Scientist: The target is a bacterial sensory transduction regulator: MNKKAKAFRTYLKKAGIEAFEMEDMHDDELHTVIFRTFIEAQGTKLPLIFVLDDTLYGSIRVLIAPKVLKDGNEMAVYQLINEYNRTYKSFKYCIDEEGALLLDMCYISNDDVDGDILSVLFDVIIQHLEESYRPLMKAIWN

The starting binder is a nanobody, numbered sequentially along its chain: QVQLVESGGGLVQAEGSLRLSCLVSGDTSGLHSMGWYRQAPGKQREFVARIYALGLTKYADSVRGRFTISKDNSKKTLYLQMGSLQPEDTAVYYCRLYRGGDYWGQGTQVTVSS

In silico complex, binder last:
Amino acid sequence: MNKKAKAFRTYLKKAGIEAFEMEDMHDDELHTVIFRTFIEAQGTKLPLIFVLDDTLYGSIRVLIAPKVLKDGNEMAVYQLINEYNRTYKSFKYCIDEEGALLLDMCYISNDDVDGDILSVLFDVIIQHLEESYRPLMKAIWN
Amino acid sequence: QVQLVESGGGLVQAEGSLRLSCLVSGDTSGLHSMGWYRQAPGKQREFVARIYALGLTKYADSVRGRFTISKDNSKKTLYLQMGSLQPEDTAVYYCRLYRGGDYWGQGTQVTVSS
């Protein structure tokens, strides 16, 4: 288990937070640990992972929807996510090679974690998706 | 689905204390934040305090140092400890859950007499 993941686990325990399921990847070169939870948008549970390893980088990722590109919707989807990417500093949307729409946020730290900063970052995501989820679903499924 | 019920309001003399409770029923899994708002007669509902999903707290300037927000996850209860109460704190106090939309309680009346 990497030092950042140990710090985050300690923080969660001290704060009495039970929302995360932890998975230690044990045998990987970077000692990756995955913290899994979800957030809710418009009644739908969206998976969220927080990934910590031996690098300076951590990753917060939310799965918005799978397989979002279809005939006739590509321009609407790309234009909307590009507008959000241009507007907001802290996170970016992307569509992966399997067609899943993801919201990604990078967290940078050394051997520790800052629970106050993480609180703000998770809240940014929660508040943004409260407002953006319906426009995104409309662009995808219209 | 999710229901919020406030309690602990009442009549108190100035400089007194009250503790408000908000019991959350239904599914509280996942990441969410909670807060307290208040509305005095003839005024708009205003922010009082918030506790974020990972425990960071924020307060309105008018209550900073006098009020304390806290949460007991095992009891699914949000608290507002109010100290040094003044007549201008008189309002209906509302619990709020930030989770995929807005959930509000029905409110509890706090009246501070001079």
């Amino acid at each position: 288990m990497n030092k950042k993941a140990k710090a985050f686990r300690t923080y969660l325990k001290k704060a009495g937070i039970e929302a995360f399921e932890m998975e230690d990847m044990h045998d990987d070169e970077l000692h990756t640990v995955i913290f899994r939870t979800f957030i809710e948008a418009q009644g739908t549970k969206l998976p969220l992972i927080f990934v910590l390893d031996d690098t300076l980088y951590g990753s917060i990722r939310v799965l918005i929807a799978p397989k979002v590109l279809k005939d006739g919707n590509e321009m609407a989807v790309y234009q909307l996510i590009n507008e959000y990417n241009r507007t907001y500093k802290s996170f970016k949307y992307c569509i992966d090679e399997e067609g899943a729409l993801l919201l990604d946020m990078c967290y940078i730290s050394n051997d520790d974690v800052d629970g106050d900063i993480l609180s703000v970052l998770f809240d940014v995501i929660i508040q943004h998706l409260e407002e953006s989820y319906r426009p995104l679903m409309k662009a995808i499924w219209n | 689905q999710v229901q919020l019920v406030e309690s602990g309001g009442g009549l108190v003399q100035a400089e007194g204390s009250l503790r408000l409770s908000c019991l959350v029923s239904g599914d509280t899994s996942g990441l969410h934040s909670m807060g307290w708002y208040r509305q005095a007669p003839g005024k708009q509902r205003e922010f009082v305090a918030r506790i974020y999903a990972l425990g960071l707290t924020k307060y309105a300037d008018s209550v900073r140092g006098r009020f304390t927000i806290s949460k007991d996850n095992s009891k699914k209860t949000l608290y507002l400890q109010m100290g040094s109460l003044q007549p201008e704190d008189t309002a209906v106090y509302y619990c709020r859950l930030y989770r995929g939309g807005d959930y509000w309680g029905q409110g509890t009346q706090v009246t501070v007499s001079s």

Colleague: All structures and effects on binding here are computed, not measured.

Scientist: The first trial changes binder Tyr98 to Thr and Gly100 to Leu. Tyr98 has no steady contact, while Gly100 makes backbone hydrogen bonds with target Glu40 and Gln42. What happens to the bound state?

Colleague: It is predicted to be greatly destabilised. Thr98 grazes target Ile126 and Glu130. Leu100 keeps the Glu40 bond and lies against a patch including target Ile39, Leu46, Leu129 and Tyr133. But the Gln42 bond goes, and binder Leu31 loses target Ile39. The added bulk may disturb the fit, though either edit could be responsible.

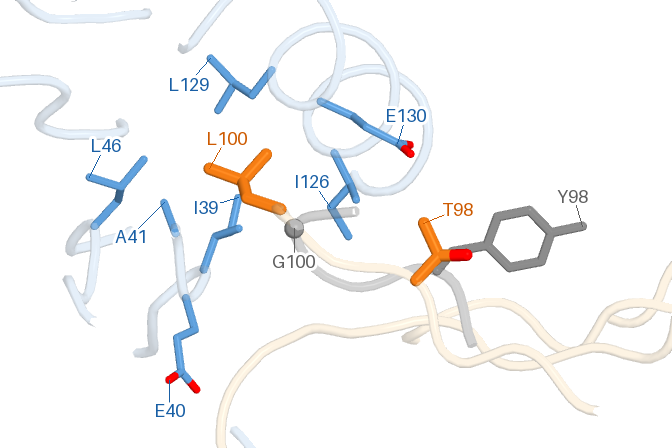
Gly100 to Leu and Tyr98 to Thr near target Ile39, Glu40 and Glu130, with old side chains gray, new ones orange and target residues blue. Throughout, dashed lines are the polar contacts of just the one model drawn; the text follows the consensus of the predictions, so the two can differ.

Scientist: Next is Ser33 to Asn, where the binder's serine just brushes target Asp123. Which binds more tightly, this variant or the parent, meaning the best design so far?

Colleague: The parent, by a wide predicted margin. The variant cannot be placed reliably on the target. Perhaps there is little room beside Asp123.

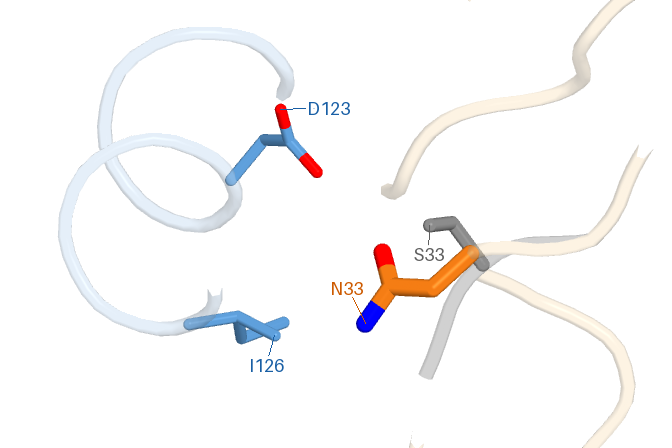
Ser33 to Asn overlaid on the parent's pose, beside target Asp123 and Ile126.

Scientist: Binder Leu31 rests on target Phe20, Thr37, Ile39 and Phe122, with a backbone bond to Phe38. Binder Leu54 meets target Ile17, Leu118, Ser119 and Phe122, and its backbone bonds to Tyr11. Would Leu31 to Val with Leu54 to Tyr help or hurt?

Colleague: Hurt badly, in the prediction, and no trustworthy pose emerges. Both leucines occupy largely hydrophobic surfaces. Valine may fall short and tyrosine may crowd, but the pair doesn't separate these effects.

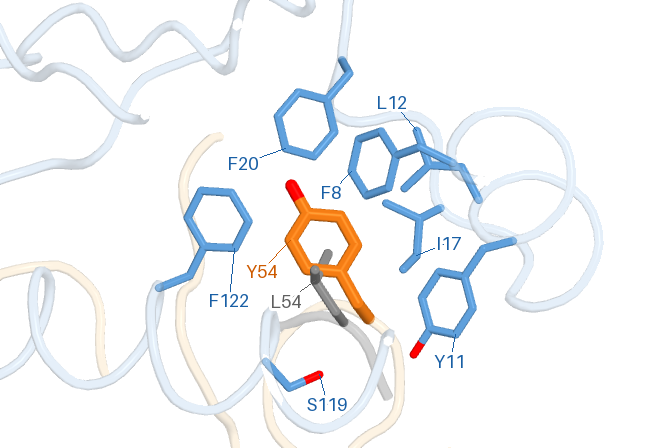
Leu54 to Tyr overlaid on the parent's pose, among target Tyr11, Ile17, Phe20 and Phe122.

Scientist: Take Leu31 to Met alone, on that patch around target Phe20 and Ile39. Does binding go up, go down or stay flat?

Colleague: Predicted binding goes down. Methionine keeps the backbone bond and most of the packing but loses target Ile39. Hydrophobicity alone seems insufficient, and leucine's branched shape probably fits better.

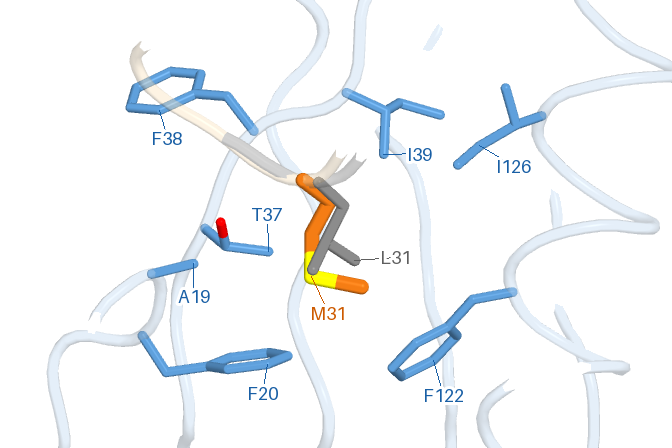
Leu31 to Met among target Phe20, Thr37, Phe38, Ile39 and Phe122.

Scientist: Now Gly30 to Leu with Leu31 to Ser. Binder Gly30 skims target Ala19, Thr37 and Phe38, beside Leu31's patch. Does this weaken or strengthen the association?

Colleague: It weakens the modelled association. The binder adopts a different pose, where Leu30 finds no steady partner and Ser31 only grazes target Glu40. A small polar serine probably cannot replace leucine's packing, though losing the flexible glycine may also matter.

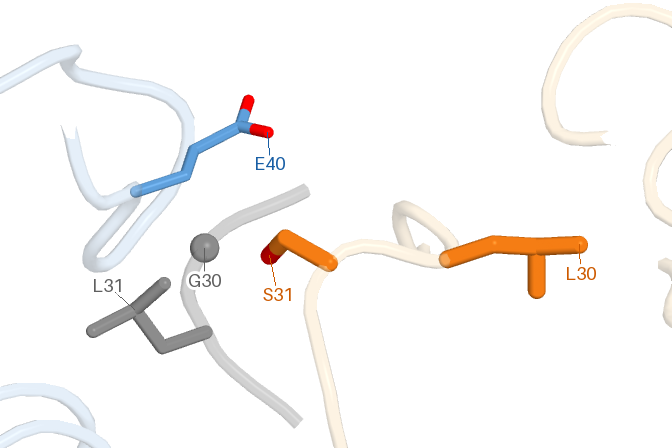
Leu31 to Ser and Gly30 to Leu near target Glu40, with the parent overlaid on the new pose.

Scientist: Does Leu31 to Trp, replacing the leucine against target Phe20 and Phe122, help or hurt?

Colleague: It is expected to hurt severely. No dependable pose appears, so I can only infer that the large indole ring is too bulky, despite its aromatic neighbours.

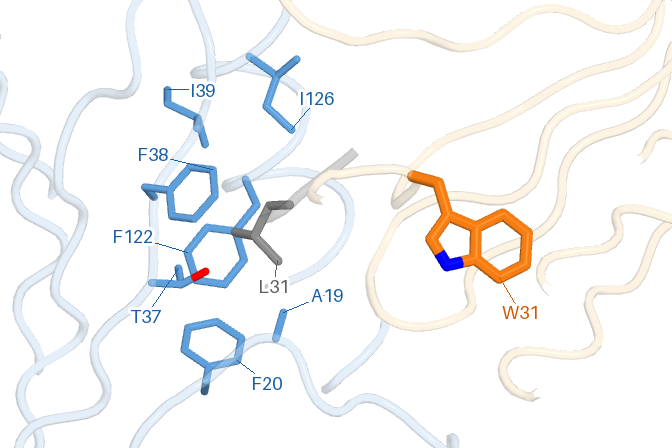
Leu31 to Trp overlaid on the parent's pose, near target Phe20, Ile39 and Phe122.

Scientist: How does Leu54 to Asn affect the bound state? That is the leucine touching target Ile17, Leu118 and Phe122.

Colleague: The computed bound state is strongly destabilised, and its geometry is uncertain. Asparagine is close to leucine in size but polar, which suggests this site needs a hydrophobic side chain. Burying an amide without hydrogen-bond partners is costly.

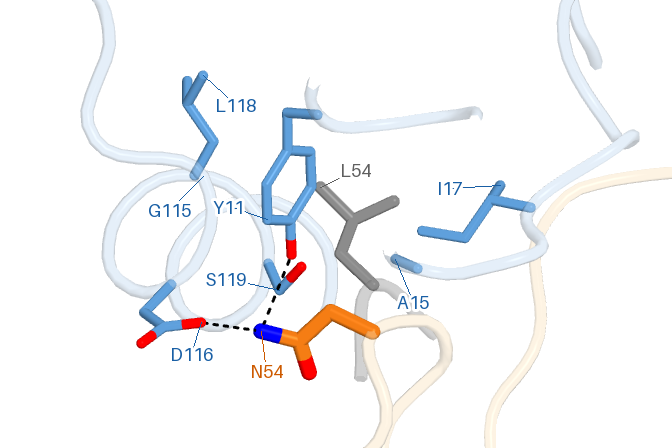
Leu54 to Asn near target Tyr11, Ile17, Leu118 and Ser119.

Scientist: Consider Leu31 to Tyr with Gly100 to His, changing the leucine on target Phe20 and the glycine bonded to target Glu40 and Gln42. Which binds more tightly, variant or parent?

Colleague: The parent is predicted to, by far. The pose shifts, putting Tyr31 against target Glu40 and His100 against target Glu131. Hydrogen bonds form to target Asp123, but binder Asp27 loses its salt bridge with target Lys45, and binder Leu54 loses target Tyr11 and Ile17. Either larger side chain could be displacing the binder.

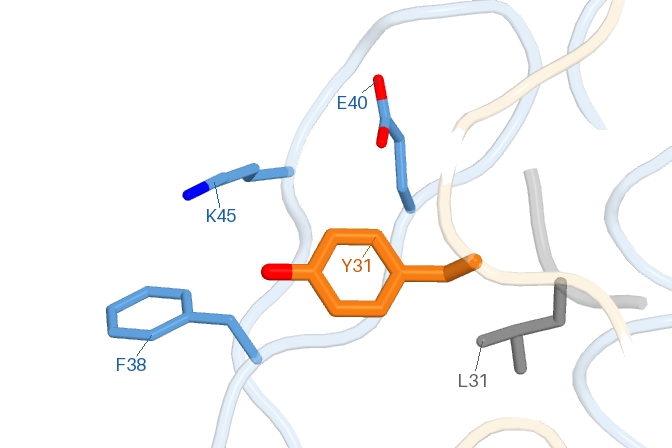
Leu31 to Tyr near target Phe38, Glu40 and Lys45, with the parent overlaid on the new pose.

Scientist: Would Ser33 to Asp, at the serine brushing target Asp123, help or hurt the interaction?

Colleague: Hurt greatly, according to the prediction, leaving no reliable pose. Repulsion from Asp123 is plausible, but neutral asparagine also fares badly, so size may be the shared problem.

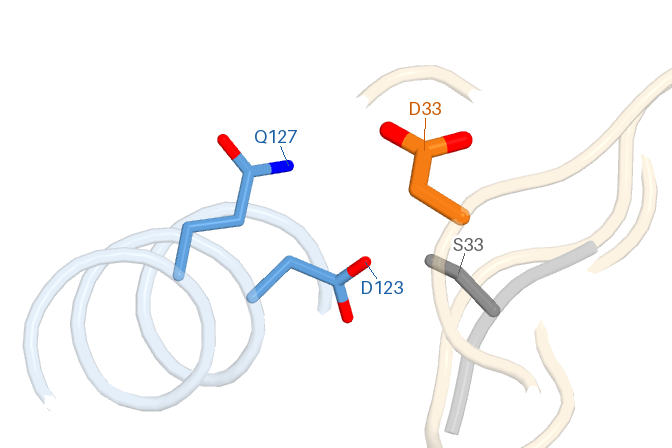
Ser33 to Asp beside target Asp123 and Gln127.

Scientist: Next come His32 to Trp and Leu54 to Trp. The histidine lightly touches target Ile126, and the leucine sits against target Ile17 and Phe122. Up, down or flat?

Colleague: Expected binding falls sharply, with no convincing placement. Tryptophan may overfill Leu54's site, though the edit at 32 could contribute.

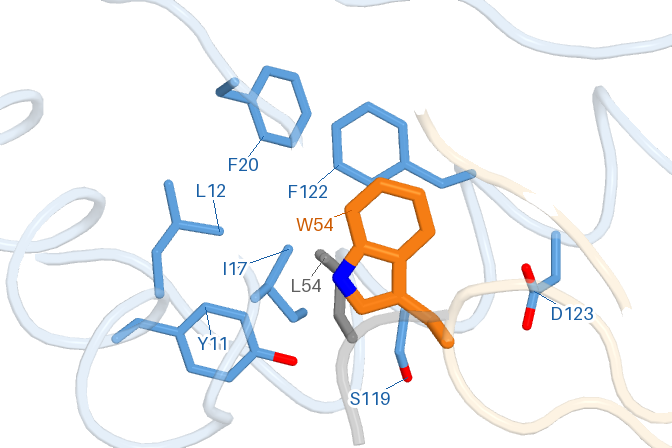
Leu54 to Trp among target Tyr11, Ile17, Phe20 and Phe122.

Scientist: What about Tyr98 to Arg with Arg99 to Lys? Binder Tyr98 lacks a steady partner, while Arg99 forms a salt bridge with target Glu40 but lies near positively charged target Lys45. Is the association weaker or stronger?

Colleague: Stronger, as modelled, so this becomes the parent. Arg98 grazes target Gln127. Lys99 keeps the Glu40 packing and salt bridge without the close approach to Lys45, and binder Leu54 gains target Phe8. Against that, binder Gly100 loses its Glu40 bond, and binder Asp27 nears that same acid. Less repulsion from Lys45 may help, but neither edit is tested alone.

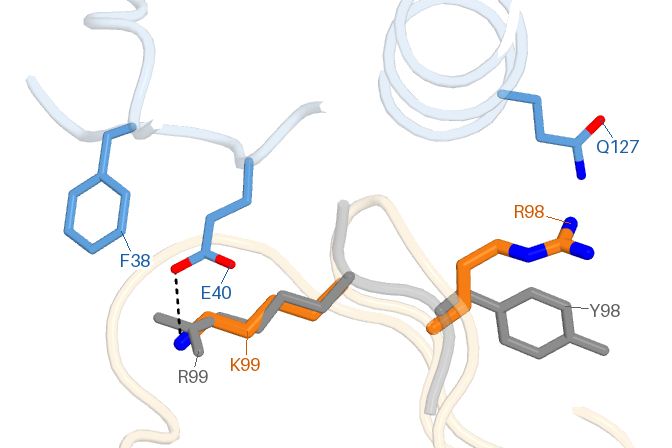
Arg99 to Lys and Tyr98 to Arg with target Phe38, Glu40 and Gln127.

Scientist: On that parent, does Ser33 to Tyr help or hurt? The serine still just reaches target Asp123.

Colleague: It hurts predicted binding greatly. Tyrosine meets target Met25 and hydrogen-bonds to target Asp28, but binder Asp27 loses its bridge to target Lys45, and binder Ser29 leaves target Phe38. Like the other replacements here, it suggests that position 33 needs to stay small.

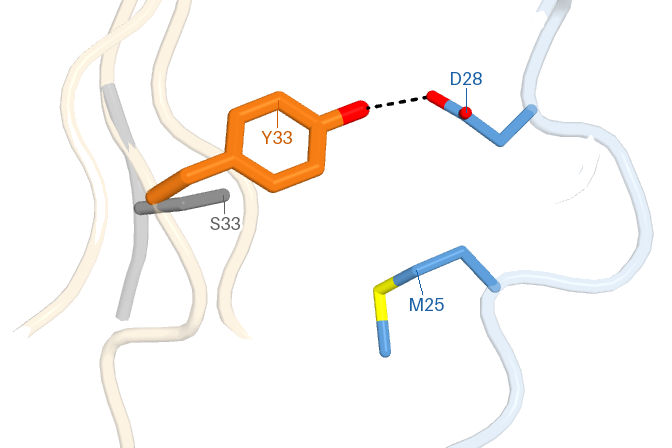
Ser33 to Tyr near target Met25 and Asp28, with the parent overlaid on the new pose.

Scientist: Now His32 to Tyr with Leu56 to Lys. In this parent His32 has no steady contact, and Leu56 lies on target Asp116 and Ser119. How does the bound state respond?

Colleague: It is stabilised in the prediction, and both edits carry forward. Tyr32 also lacks a steady partner. Lys56 keeps leucine's contacts, adds target Val120 and makes a backbone hydrogen bond to Ser119. Lysine plausibly suits this polar, acidic edge, although no salt bridge appears and Tyr32 could contribute indirectly.

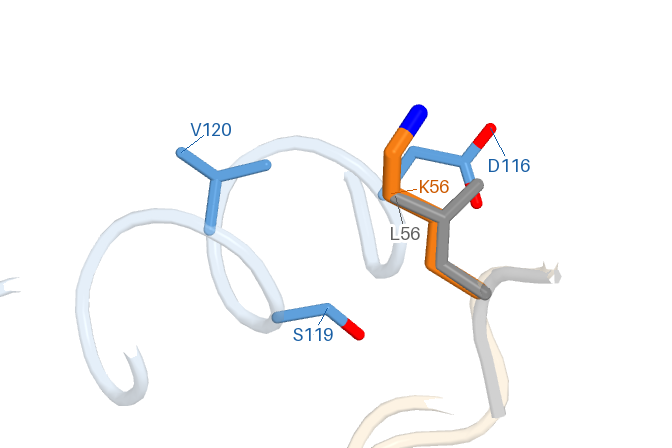
Leu56 to Lys beside target Asp116, Ser119 and Val120.

Scientist: Compare Leu54 to Tyr plus Gly55 to Thr with the parent. Binder Leu54 touches target Phe8, Ile17, Leu118, Ser119 and Phe122 and bonds to Tyr11, while binder Gly55 skims target Tyr11 and Ser119. Which binds more tightly?

Colleague: The parent, by a large computed margin. Thr55 hydrogen-bonds to target Tyr11, Asp116 and Ser119. Tyr54 meets target Ile17, Phe20 and Phe122 but gives up leucine's other contacts, and binder Lys56 loses its packing against target Ser119. The new polar bonds apparently cannot replace leucine's fit, though the edits aren't separated.

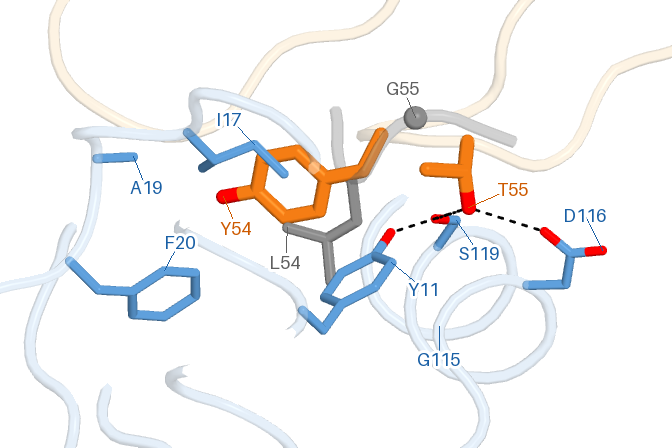
Leu54 to Tyr and Gly55 to Thr near target Tyr11, Ile17, Phe20, Asp116 and Ser119.

Scientist: Would Thr57 to Ile help or hurt? This binder threonine makes no consistent contact with the target.

Colleague: It is predicted to help, and the edit is kept. Ile57 has no steady contact either. Elsewhere, binder Leu54 gains a backbone bond to target Ser119, binder Arg98 forms a salt bridge with target Asp123, and binder Lys56 loses target Val120. Direct contact doesn't explain the gain. Isoleucine may influence how the neighbouring CDR2 residues sit.

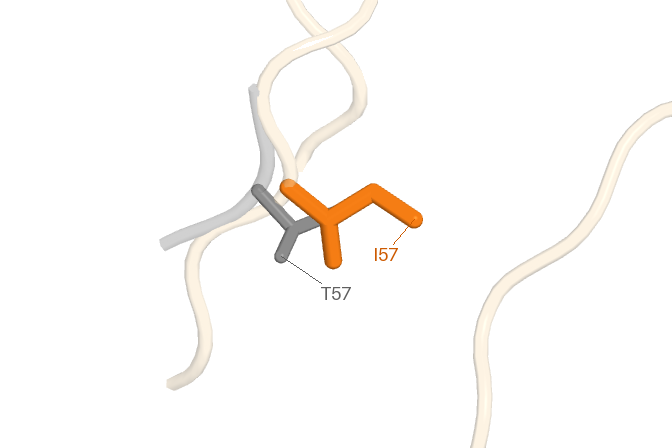
Thr57 to Ile, with no target residue close enough to be drawn.

Scientist: Which design is best overall?

Colleague: The one carrying His32 to Tyr, Leu56 to Lys, Thr57 to Ile, Tyr98 to Arg and Arg99 to Lys. It is predicted to bind far better than the start, with a confidently modelled interface: QVQLVESGGGLVQAEGSLRLSCLVSGDTSGLYSMGWYRQAPGKQREFVARIYALGKIKYADSVRGRFTISKDNSKKTLYLQMGSLQPEDTAVYYCRLRKGGDYWGQGTQVTVSS

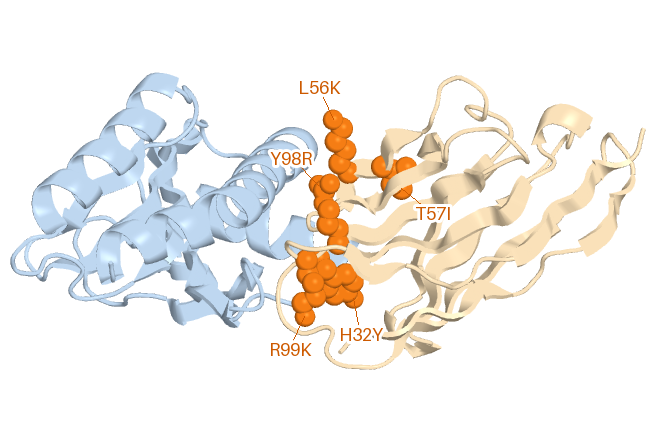
The final complex, with the target pale blue, the binder pale orange and side chains that differ from the start as orange spheres.

Scientist: So what does this target want from a binder?

Colleague: The predictions favor leucines at binder positions 31 and 54, covering the hydrophobic surface around target Phe20 and Phe122 while their backbones bond to target Phe38, Tyr11 and Ser119. Around them they favor complementary charges: binder Asp27 with target Lys45, binder Lys99 with target Glu40, and binder Arg50 and Arg98 with target Asp123. Binder Tyr52 and Lys56 cover the polar edge around target Ser119, with Ile57 apparently helping indirectly.

They disfavor reshaping either leucine, making it polar or aromatic, or enlarging Ser33. Replacing the glycines at 30, 55 and 100 also fares poorly, though only paired edits test that. Extra contacts tend not to pay when they disturb the leucine packing or existing salt bridges.